The target was the DUF1659 domain-containing protein from Clostridium thermobutyricum.

Target sequence: MARKILKELELKVSYKKGTDDKGNDIIKGQNFNNINSELSPEDMYLFGEAVGEVINYSLTAIETEEEYTLVSEA

Starting binder: SITEELLEYFKKIRKILKKVGMSIEDFMNQFLKSDIFKDKVEKNSKYPPDSKEFKKEIKKIKKELKKEGKKKFFN

The two are predicted to dock like this:
Amino acid sequence: MARKILKELELKVSYKKGTDDKGNDIIKGQNFNNINSELSPEDMYLFGEAVGEVINYSLTAIETEEEYTLVSEA
Amino acid sequence: SITEELLEYFKKIRKILKKVGMSIEDFMNQFLKSDIFKDKVEKNSKYPPDSKEFKKEIKKIKKELKKEGKKKFFN
Repeated sequence: MARKILKELELKVSYKKGTDDKGNDIIKGQNFNNINSELSPEDMYLFGEAVGEVINYSLTAIETEEEYTLVSEA
Repeated sequence: SITEELLEYFKKIRKILKKVGMSIEDFMNQFLKSDIFKDKVEKNSKYPPDSKEFKKEIKKIKKELKKEGKKKFFN
């Protein structure tokens, strides 16, 4: 039997940098590692907003990514 | 100046970093390498981001942040 163990939580802040020649938005992202997985979504959002305060661009998203290690029953 | 803005920003975010379980040093390492930081510096700095003068300013910021921690300990 297998179970998953959270290995890493990352937060990604995305922003619009501009538009390309075809009129499509150019979206850039910045990941931050080692985020405590026990944070509320509100606290994670506050962190993303604090990162965004230094950006000269409009934020488009604040997202999280979770990575798990699968382990077998011992 | 950009140096004063960065120092003020790092002081502000320190509280949030404690909540998220990230050290201020780990955040600064990730942030200073980011495209966000480079864009901010290029638009607002009197010094290039790879200059000796700017690197000295970053060292000052790190040193100031450590001094504030020690102030609370000393009786």

All structures and effects on binding were a prediction model's calls, not measurements.

The first mutant was K19M+K40W. Binder Lys19, in helix 1, had formed a salt bridge with target Asp43, and Lys40, in helix 3, had rested on target Val54. The pair had essentially no predicted effect on binding, so the starting design remained the current lead. Met19 only grazed the target, while Trp40 lay against target Ile55. Added hydrophobic contact may have offset the lost salt bridge.

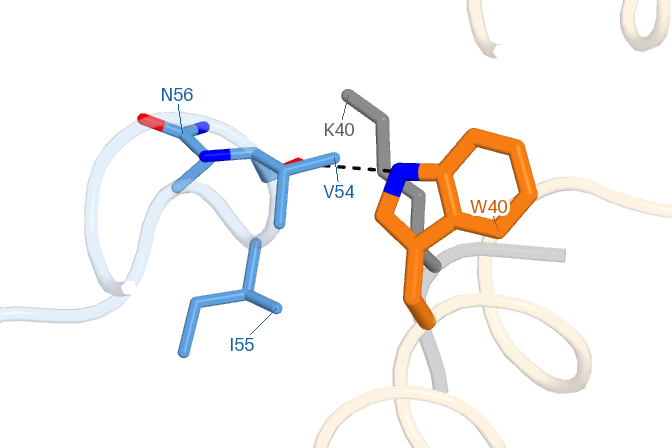
K40W, with the old side chain in gray, the new one in orange, and target Val54, Ile55 and Asn56 in blue. Only one of the repeated predictions is pictured each time, with dashes for its possible hydrogen bonds; the description keeps to bonds found in a majority of the models.

G21A+F27Y+I36V changed a loop glycine near target Asn34, a phenylalanine on target Phe32 and Phe47, and an isoleucine on target Tyr15, Gln30 and Ile55. The model suggested lower affinity than before. It could not place the binder reliably, so no contacts explained the loss.

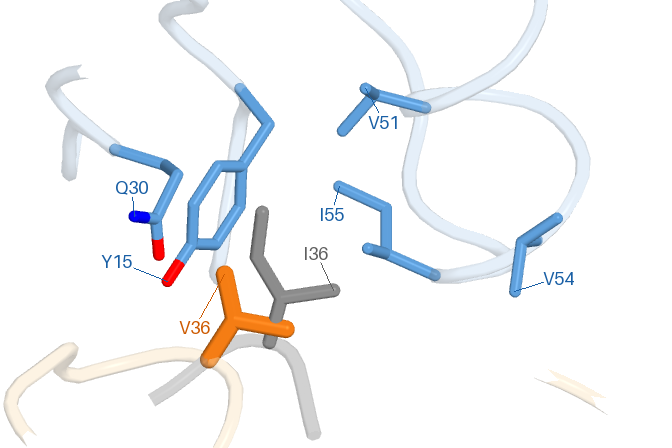
I36V near target Tyr15, Gln30 and Ile55.

I36M+K40Y replaced the same isoleucine and the lysine on target Val54. According to the prediction, this made the binder better at holding the target, and it became the current lead. Met36 kept the isoleucine's partners and added target Val13 and Val51, while Tyr40 covered target Val54 and Ile55. Together they probably filled this hydrophobic surface more completely.

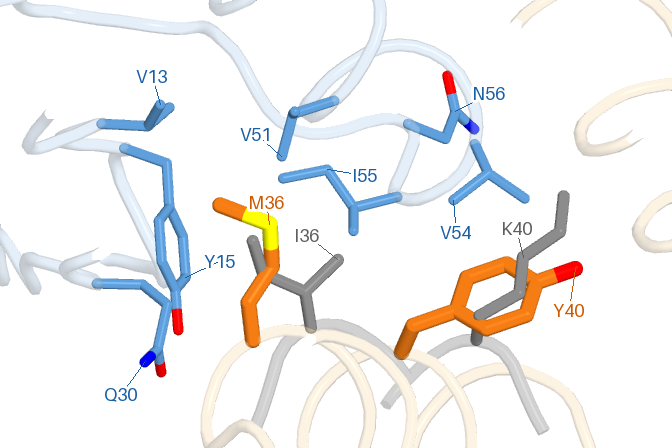
I36M+K40Y among target Val13, Tyr15, Val51, Val54 and Ile55.

I16V+F31K+D39E altered residues touching target Phe47 and Phe32, along with binder Asp39, which had salt bridges to target Lys17 and Lys28 and hydrogen bonds to target Tyr15 and Tyr57. Predicted affinity fell sharply, and no dependable pose emerged. Putting lysine's charge at an aromatic contact was one plausible cause.

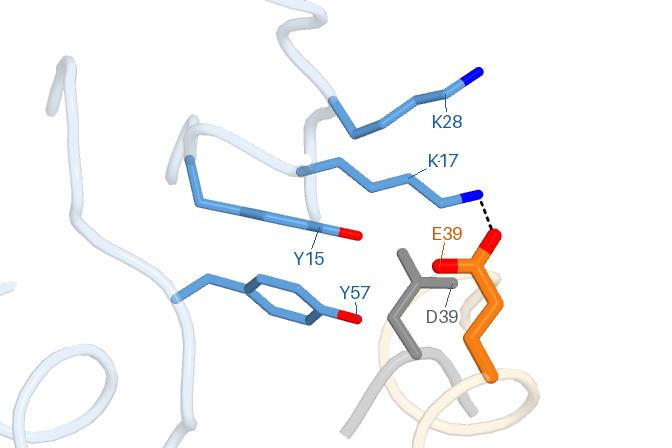
D39E near target Tyr15, Lys17, Lys28 and Tyr57.

K12I+D39K+Y40F replaced a lysine paired with target Glu53, the same aspartate, and the tyrosine on target Val54 and Ile55. The mutant was predicted to be a much weaker binder than the current lead. Its placement was uncertain, but Lys39 may have been repelled by target Lys17 and Lys28.

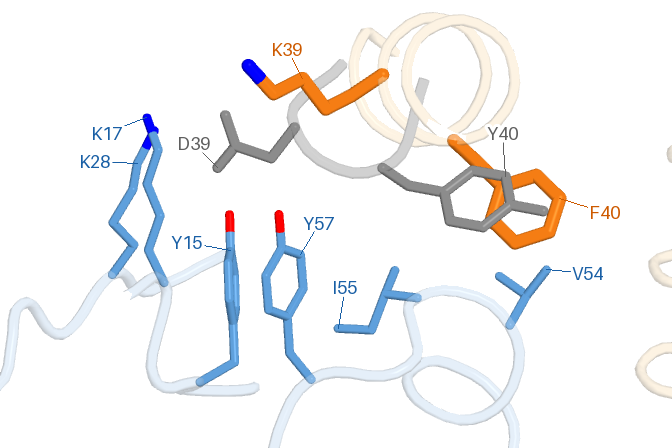
D39K+Y40F laid onto the earlier design's pose, near target Lys17, Lys28, Val54 and Ile55.

In D26N+D39M, the first aspartate had only brushed target Asn34, while the second had bridged the two target lysines. The mutations left modelled binding about the same and were not kept. Met39 lay against target Tyr15, Lys17 and Tyr57, suggesting that suitable packing could stand in for the salt bridges.

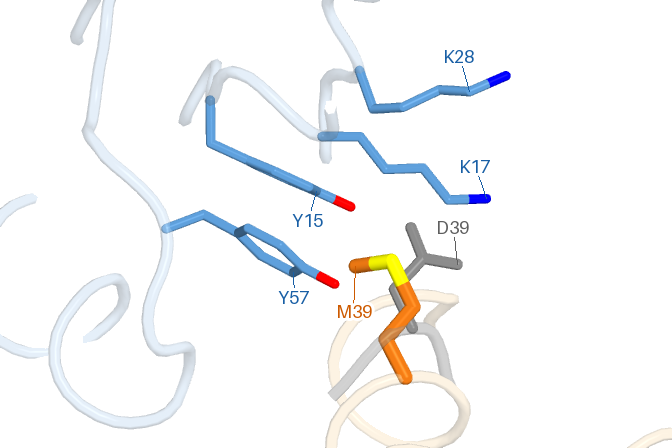
D39M near target Tyr15, Lys17, Lys28 and Tyr57.

L6N+Q30N+D39L changed that bridging aspartate again, plus binder Leu6, at the edge of target Val54, and binder Gln30, which touched target Phe32 and hydrogen-bonded to target Asn33. The model put affinity far lower than before and found no convincing pose. The shorter Asn30 might have missed its partner, though the cause remained unresolved.

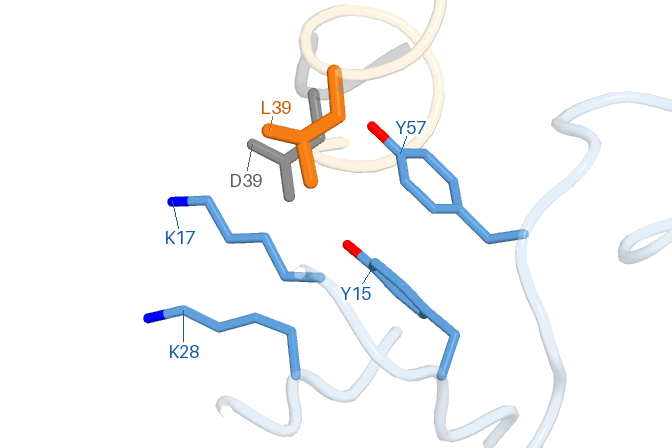
D39L near target Tyr15, Lys17, Lys28 and Tyr57.

D39K+Y40L replaced the aspartate facing target Lys17 and Lys28 and the ring covering target Val54 and Ile55. By the prediction, the binder became much worse at holding the target. Again no reliable complex formed. Both mutants containing Lys39 had fared badly, consistent with charge repulsion, although neither isolated it.

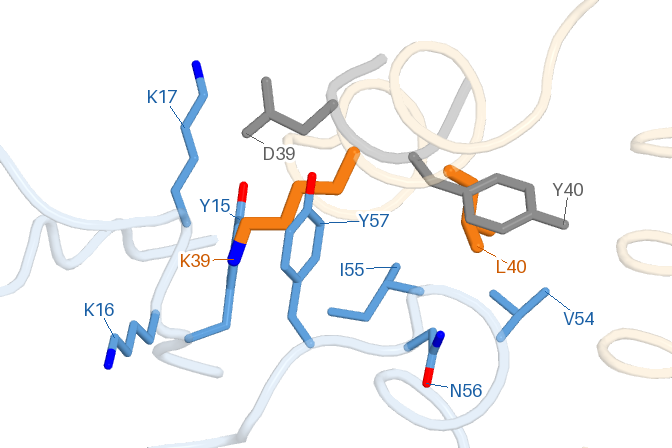
D39K+Y40L laid onto the earlier design's pose, near target Tyr15, Lys17, Val54 and Ile55.

Q30F+F31I changed two binder residues on target Phe32, the first also hydrogen-bonded to target Asn33. Predicted affinity went down. Phe30 touched target Gln30 and Phe32, and Ile31 reached target Val51, but the bonds to Asn33 vanished, as did those from binder Tyr9 to the target backbone. The new packing apparently did not repay these losses.

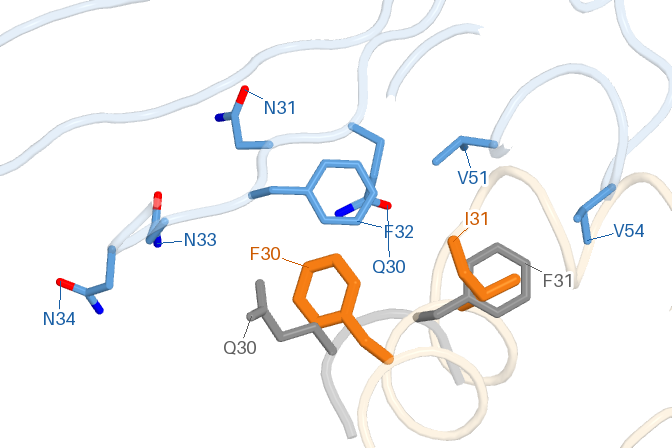
Q30F+F31I near target Gln30, Phe32, Asn33 and Val51.

F31I+Y40E removed one ring from target Phe32 and another from target Val54 and Ile55. This mutant was modelled as a weaker binder than the current lead. Ile31 touched target Phe32 and Val54, while Glu40 turned to hydrogen-bond with target Asn56. That polar contact was probably a poor trade for the tyrosine's hydrophobic cover.

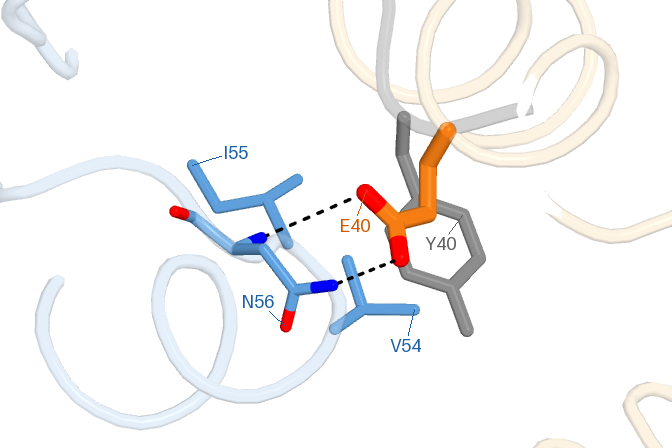
Y40E near target Val54, Ile55 and Asn56.

V20S+F31L+D35I replaced a valine on target Leu39 and Phe47, the phenylalanine on target Phe32, and an aspartate whose backbone bonded to target Gln30. The mutations weakened predicted binding. Ser20 made a backbone hydrogen bond with target Asn36 but lost Leu39, Leu31 shifted to target Ile55, and Ile35 made little contact. Thinner packing may have contributed.

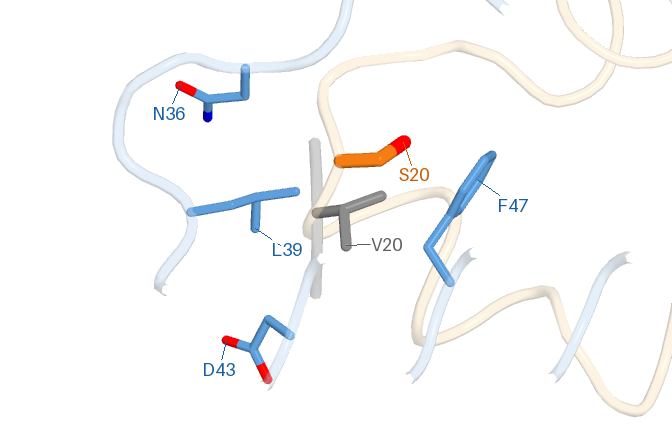
V20S near target Asn36, Leu39 and Phe47.

I13D+K43M changed an isoleucine on target Ala50 and Val51 and a lysine lying along target Tyr57. The model suggested that affinity ended up lower. Met43 kept the tyrosine contact, but Asp13 lost Val51 and sat close to target Glu53. An acid on a hydrophobic patch, beside another acid, was the likelier problem.

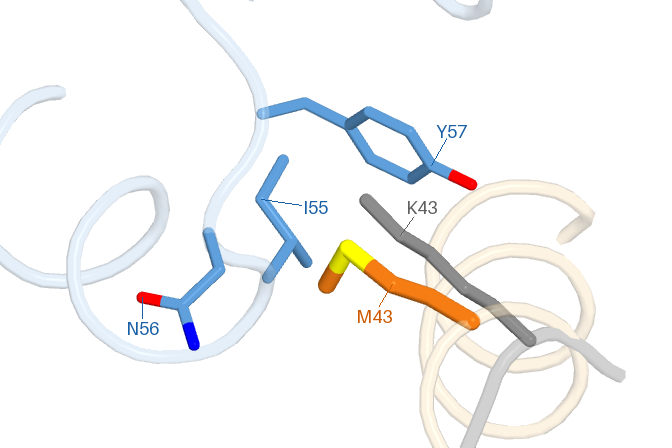
K43M near target Ile55, Asn56 and Tyr57.

K12L+K19E+Y40F replaced the lysines paired with target Glu53 and Asp43, and the tyrosine on target Val54 and Ile55. According to the prediction, the binder held the target about equally well, and the current lead stayed. Both salt bridges disappeared, Phe40 retained Val54, and binder Glu42 paired with target Lys17. The two helix 1 salt bridges therefore seemed dispensable.

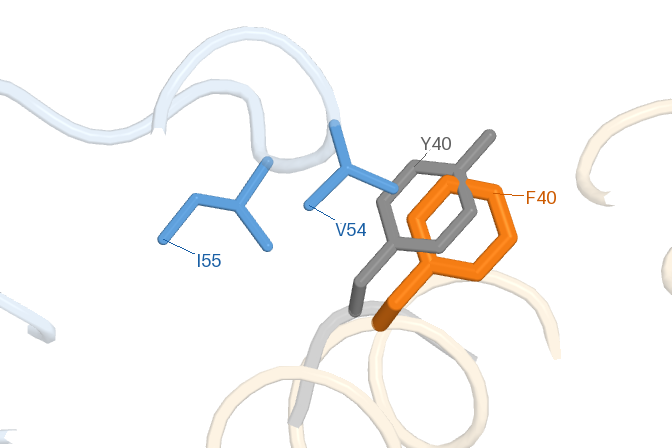
Y40F near target Val54 and Ile55.

Next came Y9K+I16V+D26L. Binder Tyr9 had lain across target Ala50, Val51, Glu53 and Val54, bonding to the backbone of the first two. Ile16 had touched target Phe47, and Asp26 had skimmed target Asn34. Predicted affinity rose sharply, making this the current lead. Lys9 bonded to the backbone of target Glu53, Val16 fitted against target Leu46, Phe47 and Ala50, and Leu26 rested on Asn34. Less bulky side chains may have let helix 1 seat better, but no mutation could be credited alone.

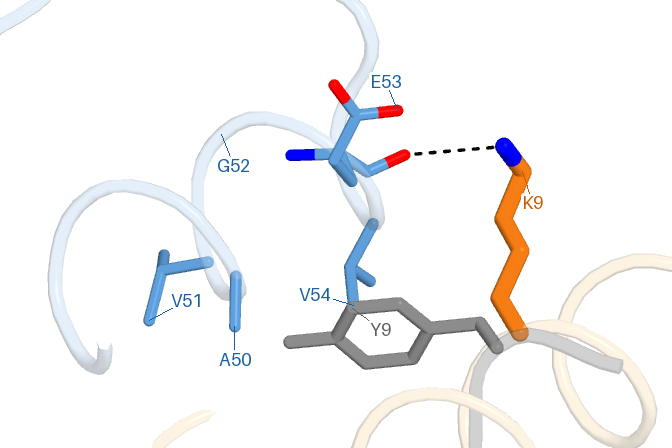
Y9K near target Ala50, Val51, Glu53 and Val54.

L26D+K43Q+I58V reverted the leucine on target Asn34, replaced a lysine contacting target Asn56 and Tyr57, and trimmed a helix 4 residue without lasting target contact. The mutant was predicted to bind more strongly than the current lead and took its place. Asp26 hydrogen-bonded to Asn34, Gln43 stayed on Tyr57, and binder Lys9 gained bonds to target Asn56 and the Val54 backbone. These polar contacts may have supplied the gain.

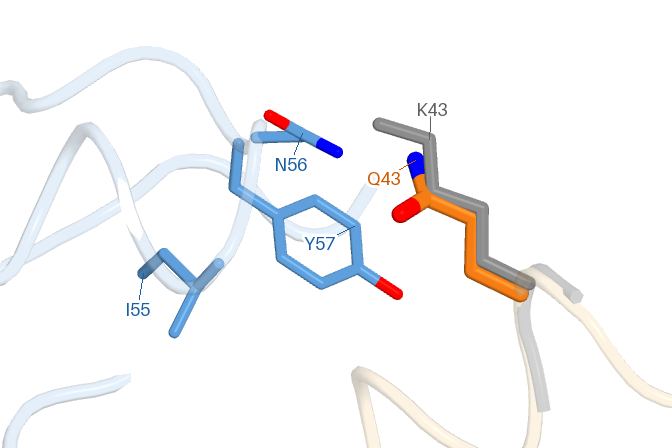
K43Q near target Ile55, Asn56 and Tyr57.

D35Y+M36Y+D39F changed a peripheral aspartate near target Lys28, the methionine between the target's strands and helix, and the aspartate bridging target Lys17 and Lys28. The mutations greatly weakened predicted binding. Tyr35 touched Lys28 and Tyr36 bonded to the backbone of target Val13, but Phe39 lacked the aspartate's polar contacts, and binder Lys9 lost its newest bonds. The added bulk may have shifted the binder.

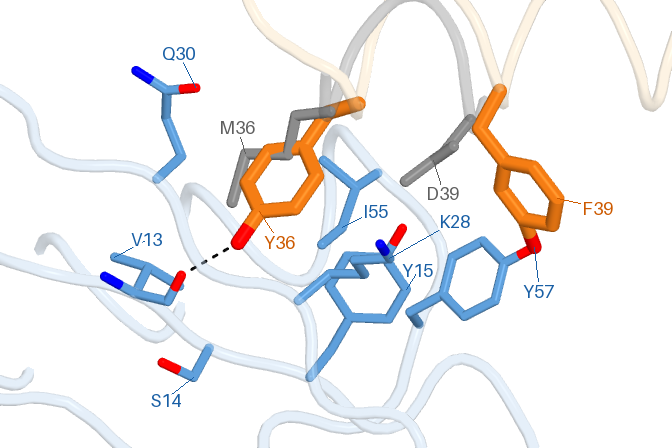
M36Y+D39F near target Val13, Tyr15, Lys28 and Tyr57.

F27W+M36Y+Q43E altered that methionine, the ring on target Phe32 and Phe47, and the glutamine on target Tyr57. The model suggested far lower affinity. Trp27 additionally reached target Val51 and Val54, Tyr36 again bonded to target Val13, and Glu43 bonded to Tyr57, yet binder Lys9 lost the same bonds. Larger rings perhaps gained local contacts at the expense of overall fit.

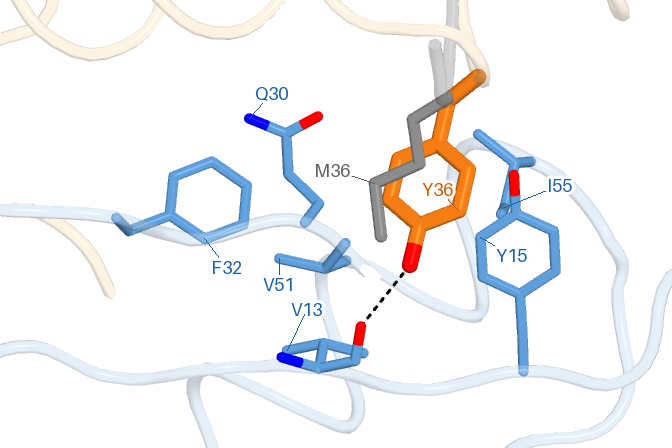
M36Y among target Val13, Tyr15, Gln30, Phe32, Val51 and Ile55.

K9R+I13E+E42A replaced the lysine bonded to target Glu53, Val54 and Asn56, the isoleucine on target Ala50, Val51 and Val54, and the glutamate paired with target Lys17. Predicted affinity dropped steeply. Arg9 hydrogen-bonded only to the Glu53 backbone, Ala42 lost the salt bridge, and Glu13 approached target Glu53. As with Asp13, repulsion probably contributed.

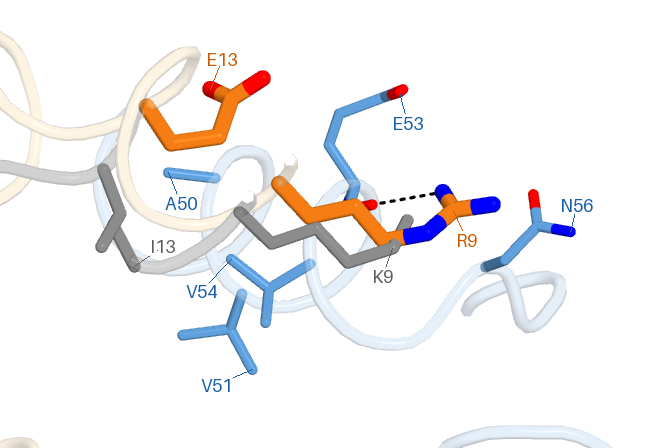
K9R+I13E near target Ala50, Glu53, Val54 and Asn56.

The best design overall carried Y9K+I16V+I36M+K40Y+K43Q+I58V. It had a confidently modelled interface and was predicted to bind far better than the start.

Final binder: SITEELLEKFKKIRKVLKKVGMSIEDFMNQFLKSDMFKDYVEQNSKYPPDSKEFKKEVKKIKKELKKEGKKKFFN

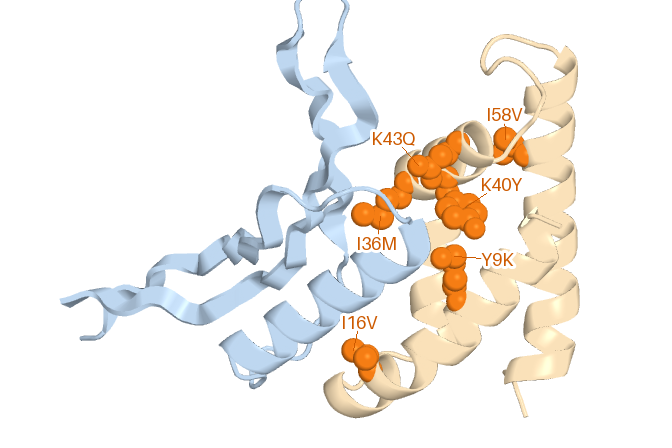
The final complex, with the target in pale blue, the binder in pale orange, and side chains that differ from the start as orange spheres.

The predictions favored a closely fitted hydrophobic center with polar contacts around it, although every mutation was tried in combination. Binder helix 1 did best with aliphatic side chains at 13, 16, 17 and 20, facing the target helix around Phe47 and Ala50. Helix 2 kept phenylalanines at 27 and 31. In helix 3, a flexible methionine at 36 reached both the target's strands and its helix, and an aromatic ring at 40 covered target Ile55. At the edges, the favored binder residues were Lys9 bonding to the end of the target helix, Asp26 and Gln30 bonding to target Asn34 and Asn33, and Asp39 facing target Lys17 and Lys28, where methionine was also tolerated.

The predictions disfavored combinations that placed an acid at binder position 13 or 40, lysine at 39 or tyrosine at 36, or that replaced binder Gln30 or Phe31. The salt bridges from binder positions 12 and 19 appeared to matter little.